The target was an archaeal SAM-dependent methyltransferase, or possibly one domain of it.

Target sequence: MISITYNVNCYRELLNNTIKENDTVIEIGPHTGKYMKNYIKRTCLTVAVDKAVQSENSIKNLKTKNNFKNLKFIRGDARSFETVKKVLDEVKKCDVLCVDMGGGRYPDTVFKVWAVWSGIFKPRDSIIRNRGLGEFIQRARVKDISITRKFDDSGWMETYGRSIPYKLKKQMDEFEFWVDVE

Starting minibinder sequence: SDLDGMTNAQLRREVFRAAREARKAVAKSPDKEEADRAFAIIRHIKQQAKIAKEPKQFIEMINFLRKLIKKFS

Predicted complex (target, then binder):
Amino acid sequence: MISITYNVNCYRELLNNTIKENDTVIEIGPHTGKYMKNYIKRTCLTVAVDKAVQSENSIKNLKTKNNFKNLKFIRGDARSFETVKKVLDEVKKCDVLCVDMGGGRYPDTVFKVWAVWSGIFKPRDSIIRNRGLGEFIQRARVKDISITRKFDDSGWMETYGRSIPYKLKKQMDEFEFWVDVE
Amino acid sequence: SDLDGMTNAQLRREVFRAAREARKAVAKSPDKEEADRAFAIIRHIKQQAKIAKEPKQFIEMINFLRKLIKKFS
């Protein structure tokens, strides 16, 4: 499922209700990370990702004070391959992907980060904290019956409209007149 | 390493060459889920290589792509 929220209390409730026992969780942009206390104990692994030193210091203190052996922090920009590679060294997949970067702002950046990370880590559930995406979805109407839900909730942007499907990629390798869209 | 002394332009070309080889290797995999994840990683690397400016960024990308080629061979 893909869930979009903005209000911090709604985000916290959604985290608590979505994360199951022994889930692997990736949280991008946790800020101080104080709310993670409510779910870390039930997870198999929680990976926190943030570019800010203040977030790193806060979450490392949270880990030490509560003895959270299953909490790992990765300092980095979620847009860069370096950060993705550091997380890949810890997990291949997650069950829940949380995107809370930019304080609920920058819908274009947040959406792109979710699209990339959901394609790589293939979460069961995604939770996105962003006001602009929420308002867009509330206002938008789909007027085209040909648009169908044929893709899983994770990584669908990687296979439709942004990447060539596996079968079509094979056909393109056989026909040199196709342009490499990547 | 074979990458020592390469310019950024040469390193970027090697990223795209290795990405093409990695896609071909991944396309042969019978494990569709693993292949789809690898394609997503390869596409992300190609996008990042267009804006990367430091030799170490390209070297990290090339080494990762070479690891994918070996894994899916």

All structures and changes in binding described here were predicted by computation, and none was measured.

Trial 1 changed binder Ala40 to Gly, Phe64 to Tyr and Lys71 to Ala, and was predicted to weaken binding greatly relative to the starting design. Ala40 had rested against target Gly119 and Ile120, and Phe64 against target Phe81, Lys85 and Leu88, while Lys71 had no stable contact. The variant could not be placed reliably on the target. Glycine may have loosened helix 2, or the added hydroxyl may have suited the largely nonpolar patch poorly.

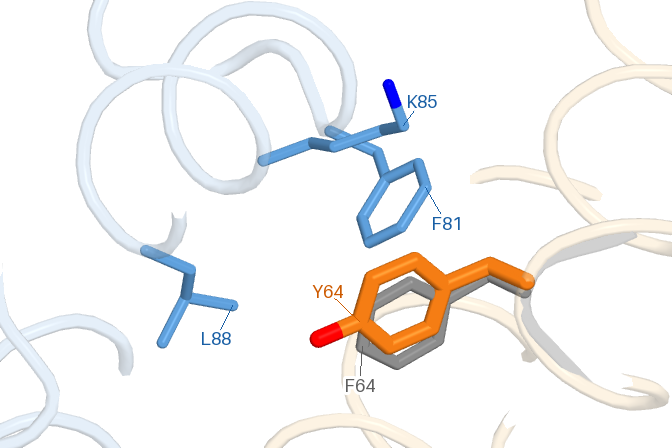
Binder Phe64 to Tyr, with the old side chain in gray, the new one in orange, and target Phe81, Lys85 and Leu88 in blue. These views use one predicted model apiece and draw its polar contacts as dashes; some don't hold up in repeat predictions, and the text doesn't count them.

In trial 2, Ile59 to Val and Lys71 to Glu were predicted to strengthen binding substantially. Neither helix 3 position touched the target consistently before or after, so the contacts did not explain the gain. This variant became the template, the best design so far and the basis for further mutations.

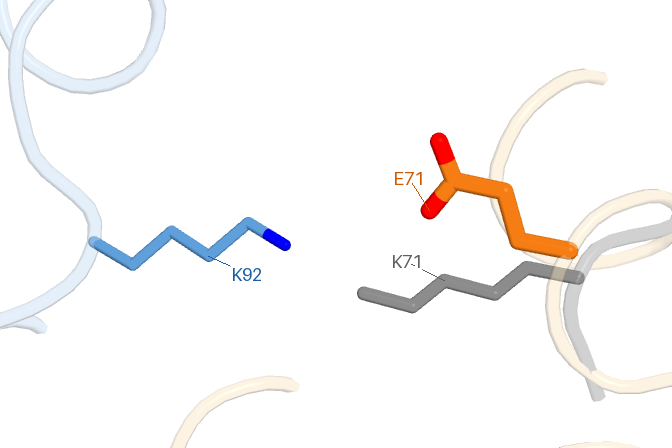
Binder Lys71 to Glu, shown with target Lys92.

Trial 3 combined Arg37 to Pro, Ile45 to Tyr and Phe64 to His, and predicted binding weakened sharply. Arg37 had lain against target Ile120 and Lys122, while Ile45 and Phe64 both met target Phe81. No dependable complex emerged. Proline could have distorted helix 2, and the other mutations added polarity around an aromatic ring.

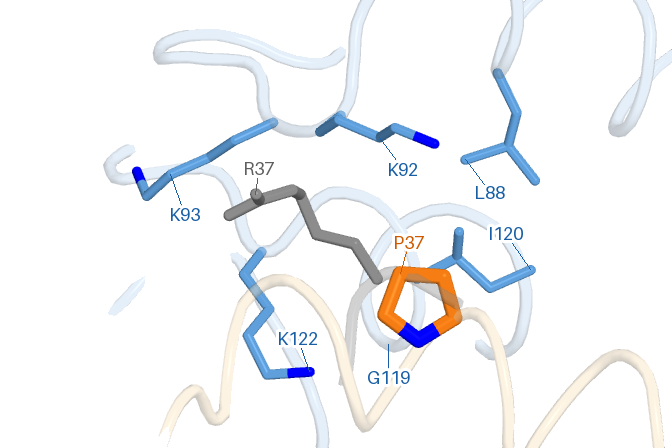
Binder Arg37 to Pro, with target residues including Lys93, Ile120 and Lys122.

Arg37 to Tyr, Arg43 to His and Met61 to Phe, in trial 4, were predicted to weaken binding markedly. In the template, Arg43 formed a salt bridge with target Glu158, and Met61 touched target Phe81. The variant's placement was uncertain. A rigid ring may have fitted less well than flexible methionine, although the loss of either arginine could also have contributed.

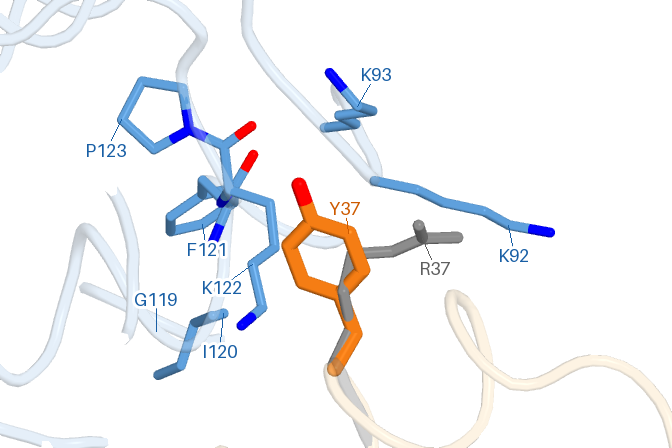
Binder Arg37 to Tyr, overlaid on the template's pose, with target residues including Ile120, Phe121 and Lys122.

Trial 5 paired Arg43 to His with Met61 to Trp and gave a large predicted weakening of binding. No reliable binding mode was found, even with Arg37 retained. Histidine, shorter than arginine and mostly neutral, may have given up target Glu158 without finding another partner, or tryptophan may have crowded target Phe81.

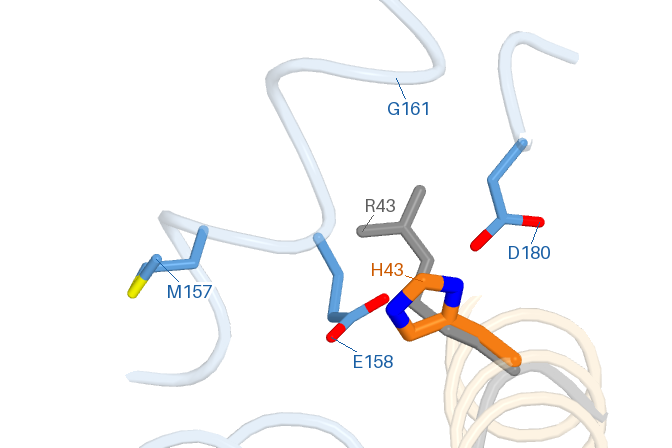
Binder Arg43 to His, overlaid on the template's pose, with target Met157, Glu158, Gly161 and Asp180.

For trial 6, Asp36 to Arg, Arg37 to Met and Ala40 to Gly were predicted to weaken binding severely. Asp36 had formed a salt bridge with target Arg162, so reversing its charge plausibly introduced repulsion. Glycine also removed the methyl group facing target Gly119 and Ile120. The variant had no well-defined bound position, and these effects could not be separated.

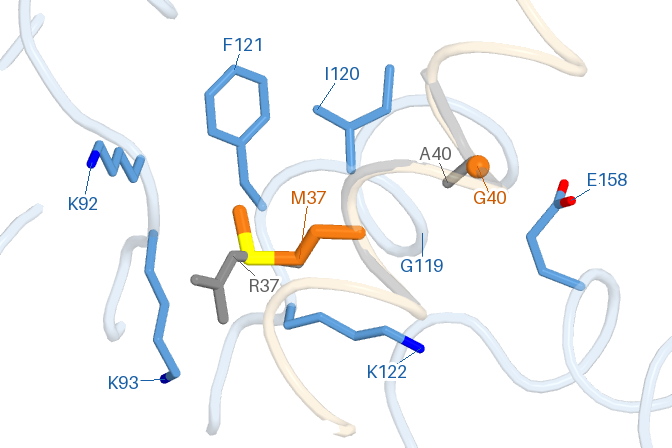
Binder Arg37 to Met and Ala40 to Gly, overlaid on the template's pose, with target residues including Gly119, Ile120 and Lys122.

Trial 7 introduced Arg23 to His, Ile41 to Glu and Ile45 to Leu, and binding was predicted to weaken greatly. Arg23, in helix 1, had no steady partner, whereas Ile41 contacted target Leu88 and Ile120, and Ile45 contacted target Phe81. Placing a carboxylate against two aliphatic side chains was a likely cost, though there was no trustworthy model of the complex to support this.

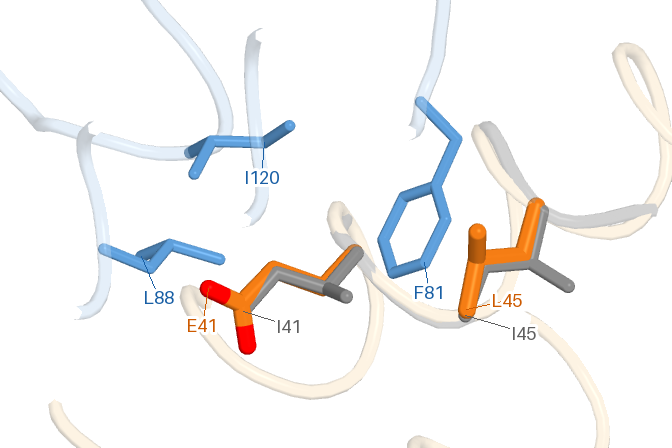
Binder Ile41 to Glu and Ile45 to Leu, overlaid on the template's pose, with target Phe81, Leu88 and Ile120.

With Arg37 to Lys, Arg43 to His and Met61 to Trp, trial 8 was predicted to weaken binding substantially. Lysine preserved the charge and much of the aliphatic stem that had met target Ile120 and Lys122, yet the binder's placement was unresolved. The other two mutations had already been enough for a large loss in trial 5.

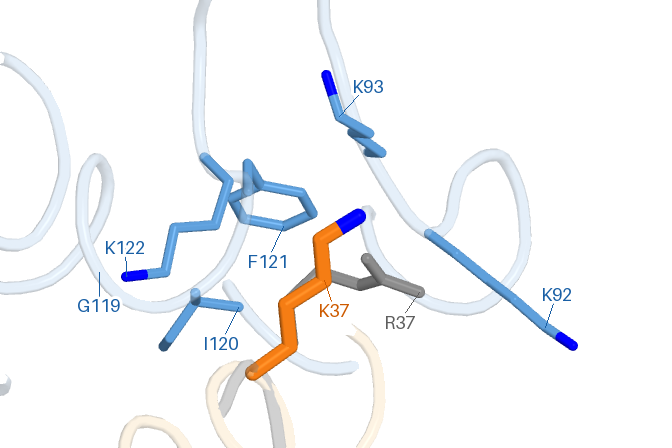
Binder Arg37 to Lys, overlaid on the template's pose, with target residues including Ile120 and Lys122.

Trial 9 made the single mutation Glu60 to Leu, which was predicted to weaken binding sharply. Glu60, in helix 3, had lain against target Glu82 and Lys85, and no reliable contacts could be assigned to the leucine. This particular template may have depended on a polar side chain beside those charged residues.

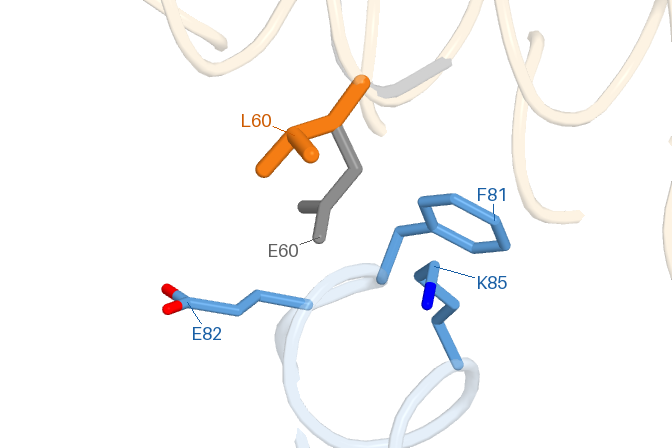
Binder Glu60 to Leu, overlaid on the template's pose, with target Phe81, Glu82 and Lys85.

Glu60 to Trp, in trial 10, also produced a large predicted weakening of binding. The model settled on no convincing complex. A bulky indole may have been hard to accommodate beside target Glu82 and Lys85, but the leucine result suggested that size was not the only factor.

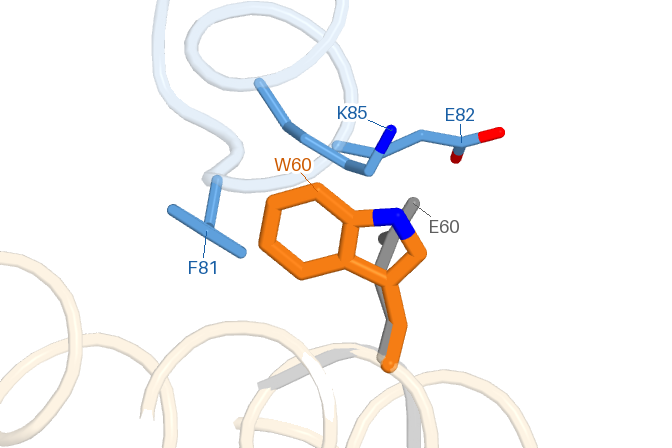
Binder Glu60 to Trp, overlaid on the template's pose, with target Phe81, Glu82 and Lys85.

Trial 11 changed Arg23 to Lys, Ile45 to Trp and Met61 to Ser, and was predicted to weaken binding markedly. The first mutation was conservative and affected no stable contact. The others enlarged one neighbor of target Phe81 and made another small and polar. This probably disturbed the packing around that ring, although the new arrangement could not be established.

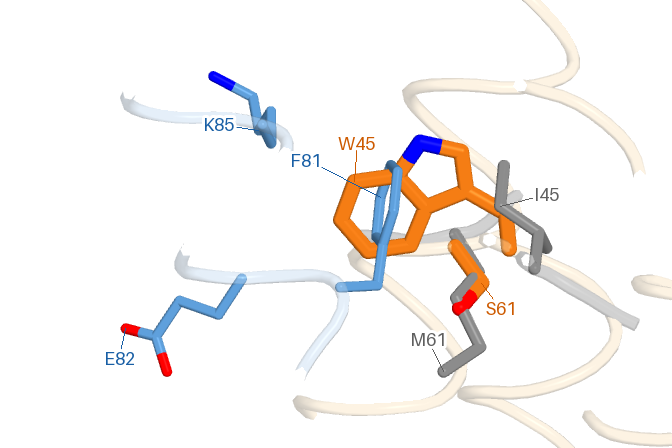
Binder Ile45 to Trp and Met61 to Ser, overlaid on the template's pose, with target Phe81, Glu82 and Lys85.

In trial 12, Lys46 to Arg left predicted binding essentially unchanged. The charge was conserved, and neither the template's lysine nor the arginine engaged the target steadily. Binder Lys50 gained a contact with target Val181 without evident benefit, and the template from trial 2 was kept.

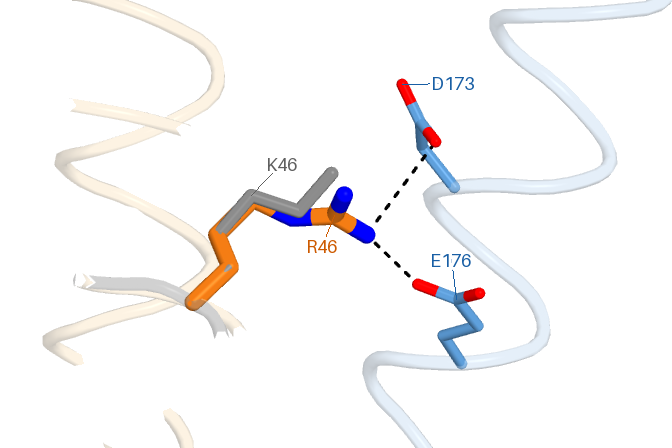
Binder Lys46 to Arg, with the template overlaid on the variant's pose, alongside target Asp173 and Glu176.

Asp36 to Phe and Ala40 to Leu, in trial 13, were predicted to weaken binding greatly. Position 36 traded its salt bridge with target Arg162 for a glancing contact with target Thr159, and Leu40 reached target Gly119 but no longer Ile120. The binder shifted: Arg37 left target Lys122 to lie against target Lys92 and hydrogen-bond to its backbone, and Arg43 lost target Glu158. The larger side chain at position 40 may have displaced helix 2, though its effect was not isolated.

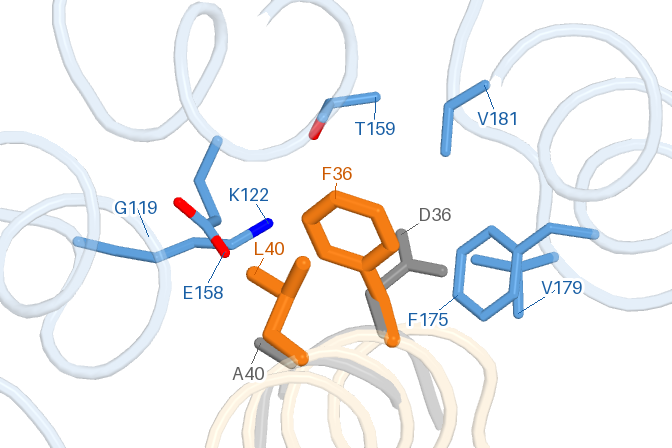
Binder Asp36 to Phe and Ala40 to Leu, with the template overlaid on the variant's pose, alongside target residues including Gly119, Glu158 and Thr159.

Trial 14 changed only His44 to Phe and was predicted to strengthen binding. His44, in helix 2, had sat among target Phe81, Val84, Val116 and Ile120. Phenylalanine kept these contacts and added target Ser80. A slightly larger ring with no nitrogens to desolvate probably suited this hydrophobic pocket better. The variant became the template.

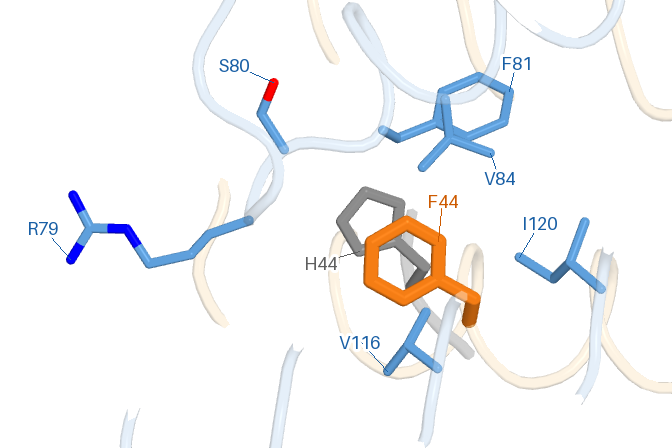
Binder His44 to Phe, with target Arg79, Ser80, Phe81, Val84, Val116 and Ile120.

When trial 15 combined Glu60 to Ile with Phe64 to Leu, binding was predicted to weaken severely. Both original residues touched target Phe81 and Lys85 in this template, and Phe64 also reached target Leu88. The variant could not be positioned with confidence. Leucine may have covered the patch less fully than the aromatic ring, or beta-branched isoleucine may have fitted poorly at position 60.

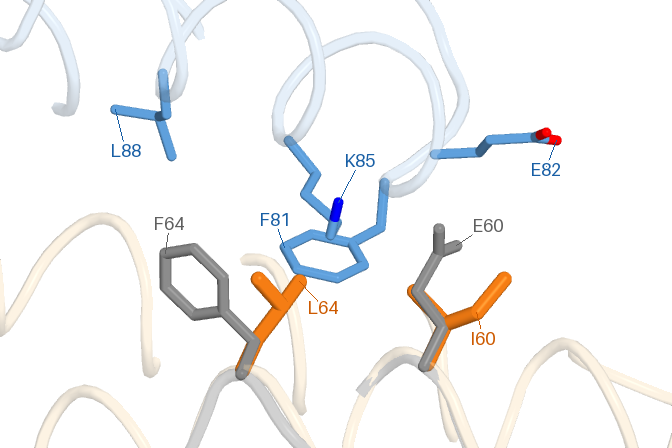
Binder Glu60 to Ile and Phe64 to Leu, overlaid on the template's pose, with target Phe81, Glu82, Lys85 and Leu88.

Trial 16 introduced Lys32 to Arg, Arg43 to Tyr and Glu60 to Leu, which together were predicted to strengthen binding and were carried forward. Position 32 had no stable contact in either form. In the template, Arg43 touched target Glu158 but lay near the like charge of target Arg162, whereas Tyr43 settled against target Tyr160, Gly161 and Val181. Leu60 kept the contacts with target Phe81 and Lys85 and added Glu82. Elsewhere, binder Ala40 exchanged target Gly119 for Tyr160, and binder Arg37 lost target Ile120. Tyrosine may have relieved repulsion while adding packing, but no mutation could be credited individually. Because Glu60 to Leu alone had been strongly unfavorable in trial 9, its effect apparently depended on, or was offset by, Phe44 or the accompanying mutations.

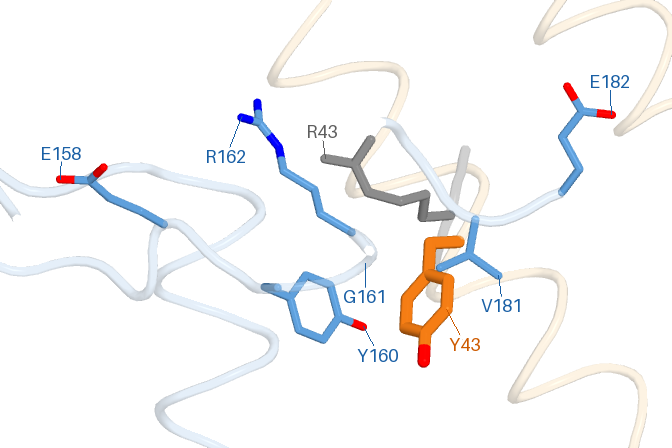
Binder Arg43 to Tyr, with target residues including Glu158, Tyr160, Gly161, Arg162 and Val181.

The design from trial 16 was the best overall and was predicted to bind far more strongly than the starting design. It carried Lys32 to Arg, Arg43 to Tyr, His44 to Phe, Ile59 to Val, Glu60 to Leu and Lys71 to Glu.

Final sequence: SDLDGMTNAQLRREVFRAAREARKAVAKSPDREEADRAFAIIYFIKQQAKIAKEPKQFVLMINFLRKLIKEFS

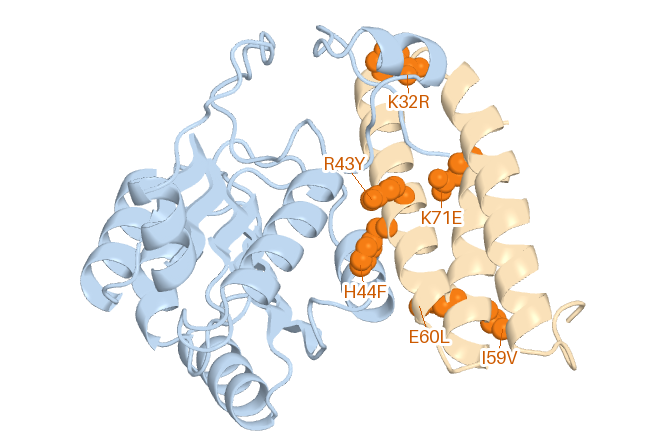
The final complex, with the target in pale blue, the binder in pale orange, and side chains that differ from the start as orange spheres.

Overall, the predictions favored a binder that covered the target's hydrophobic patch of Phe81, Val84, Leu88, Val116 and Ile120 with nonpolar side chains from helices 2 and 3. Phenylalanine at binder position 44 had the most direct support. Around it, binder Ile45, Met61 and Phe64 surrounded target Phe81, Ile41 met target Leu88 and Ile120, and a small alanine at position 40 sat against target Ile120 and Tyr160. Tyrosine at 43 and leucine at 60 were favored in a design that also carried Phe44 and Arg32. Val59 and Glu71 were favored as a pair despite lacking steady contacts.

Polar residues bordered this core in the final model. Binder Asp36 and Arg23 formed salt bridges with target Arg162 and Asp180, respectively. Binder Gln48, which was never varied, hydrogen-bonded to the backbone of target Arg79 and Phe81, and binder Lys46 to that of target Glu182.

The predictions disfavored replacing Glu60 with leucine or tryptophan on its own. On the less direct evidence of combined mutations, they also argued against proline or glycine in the contacting face of helix 2, loss of the acid at 36, added bulk at 40, a charge at 41, histidine at 43, aromatic or small polar replacements at 45 and 61, and exchanging Phe64 for a smaller or more polar side chain.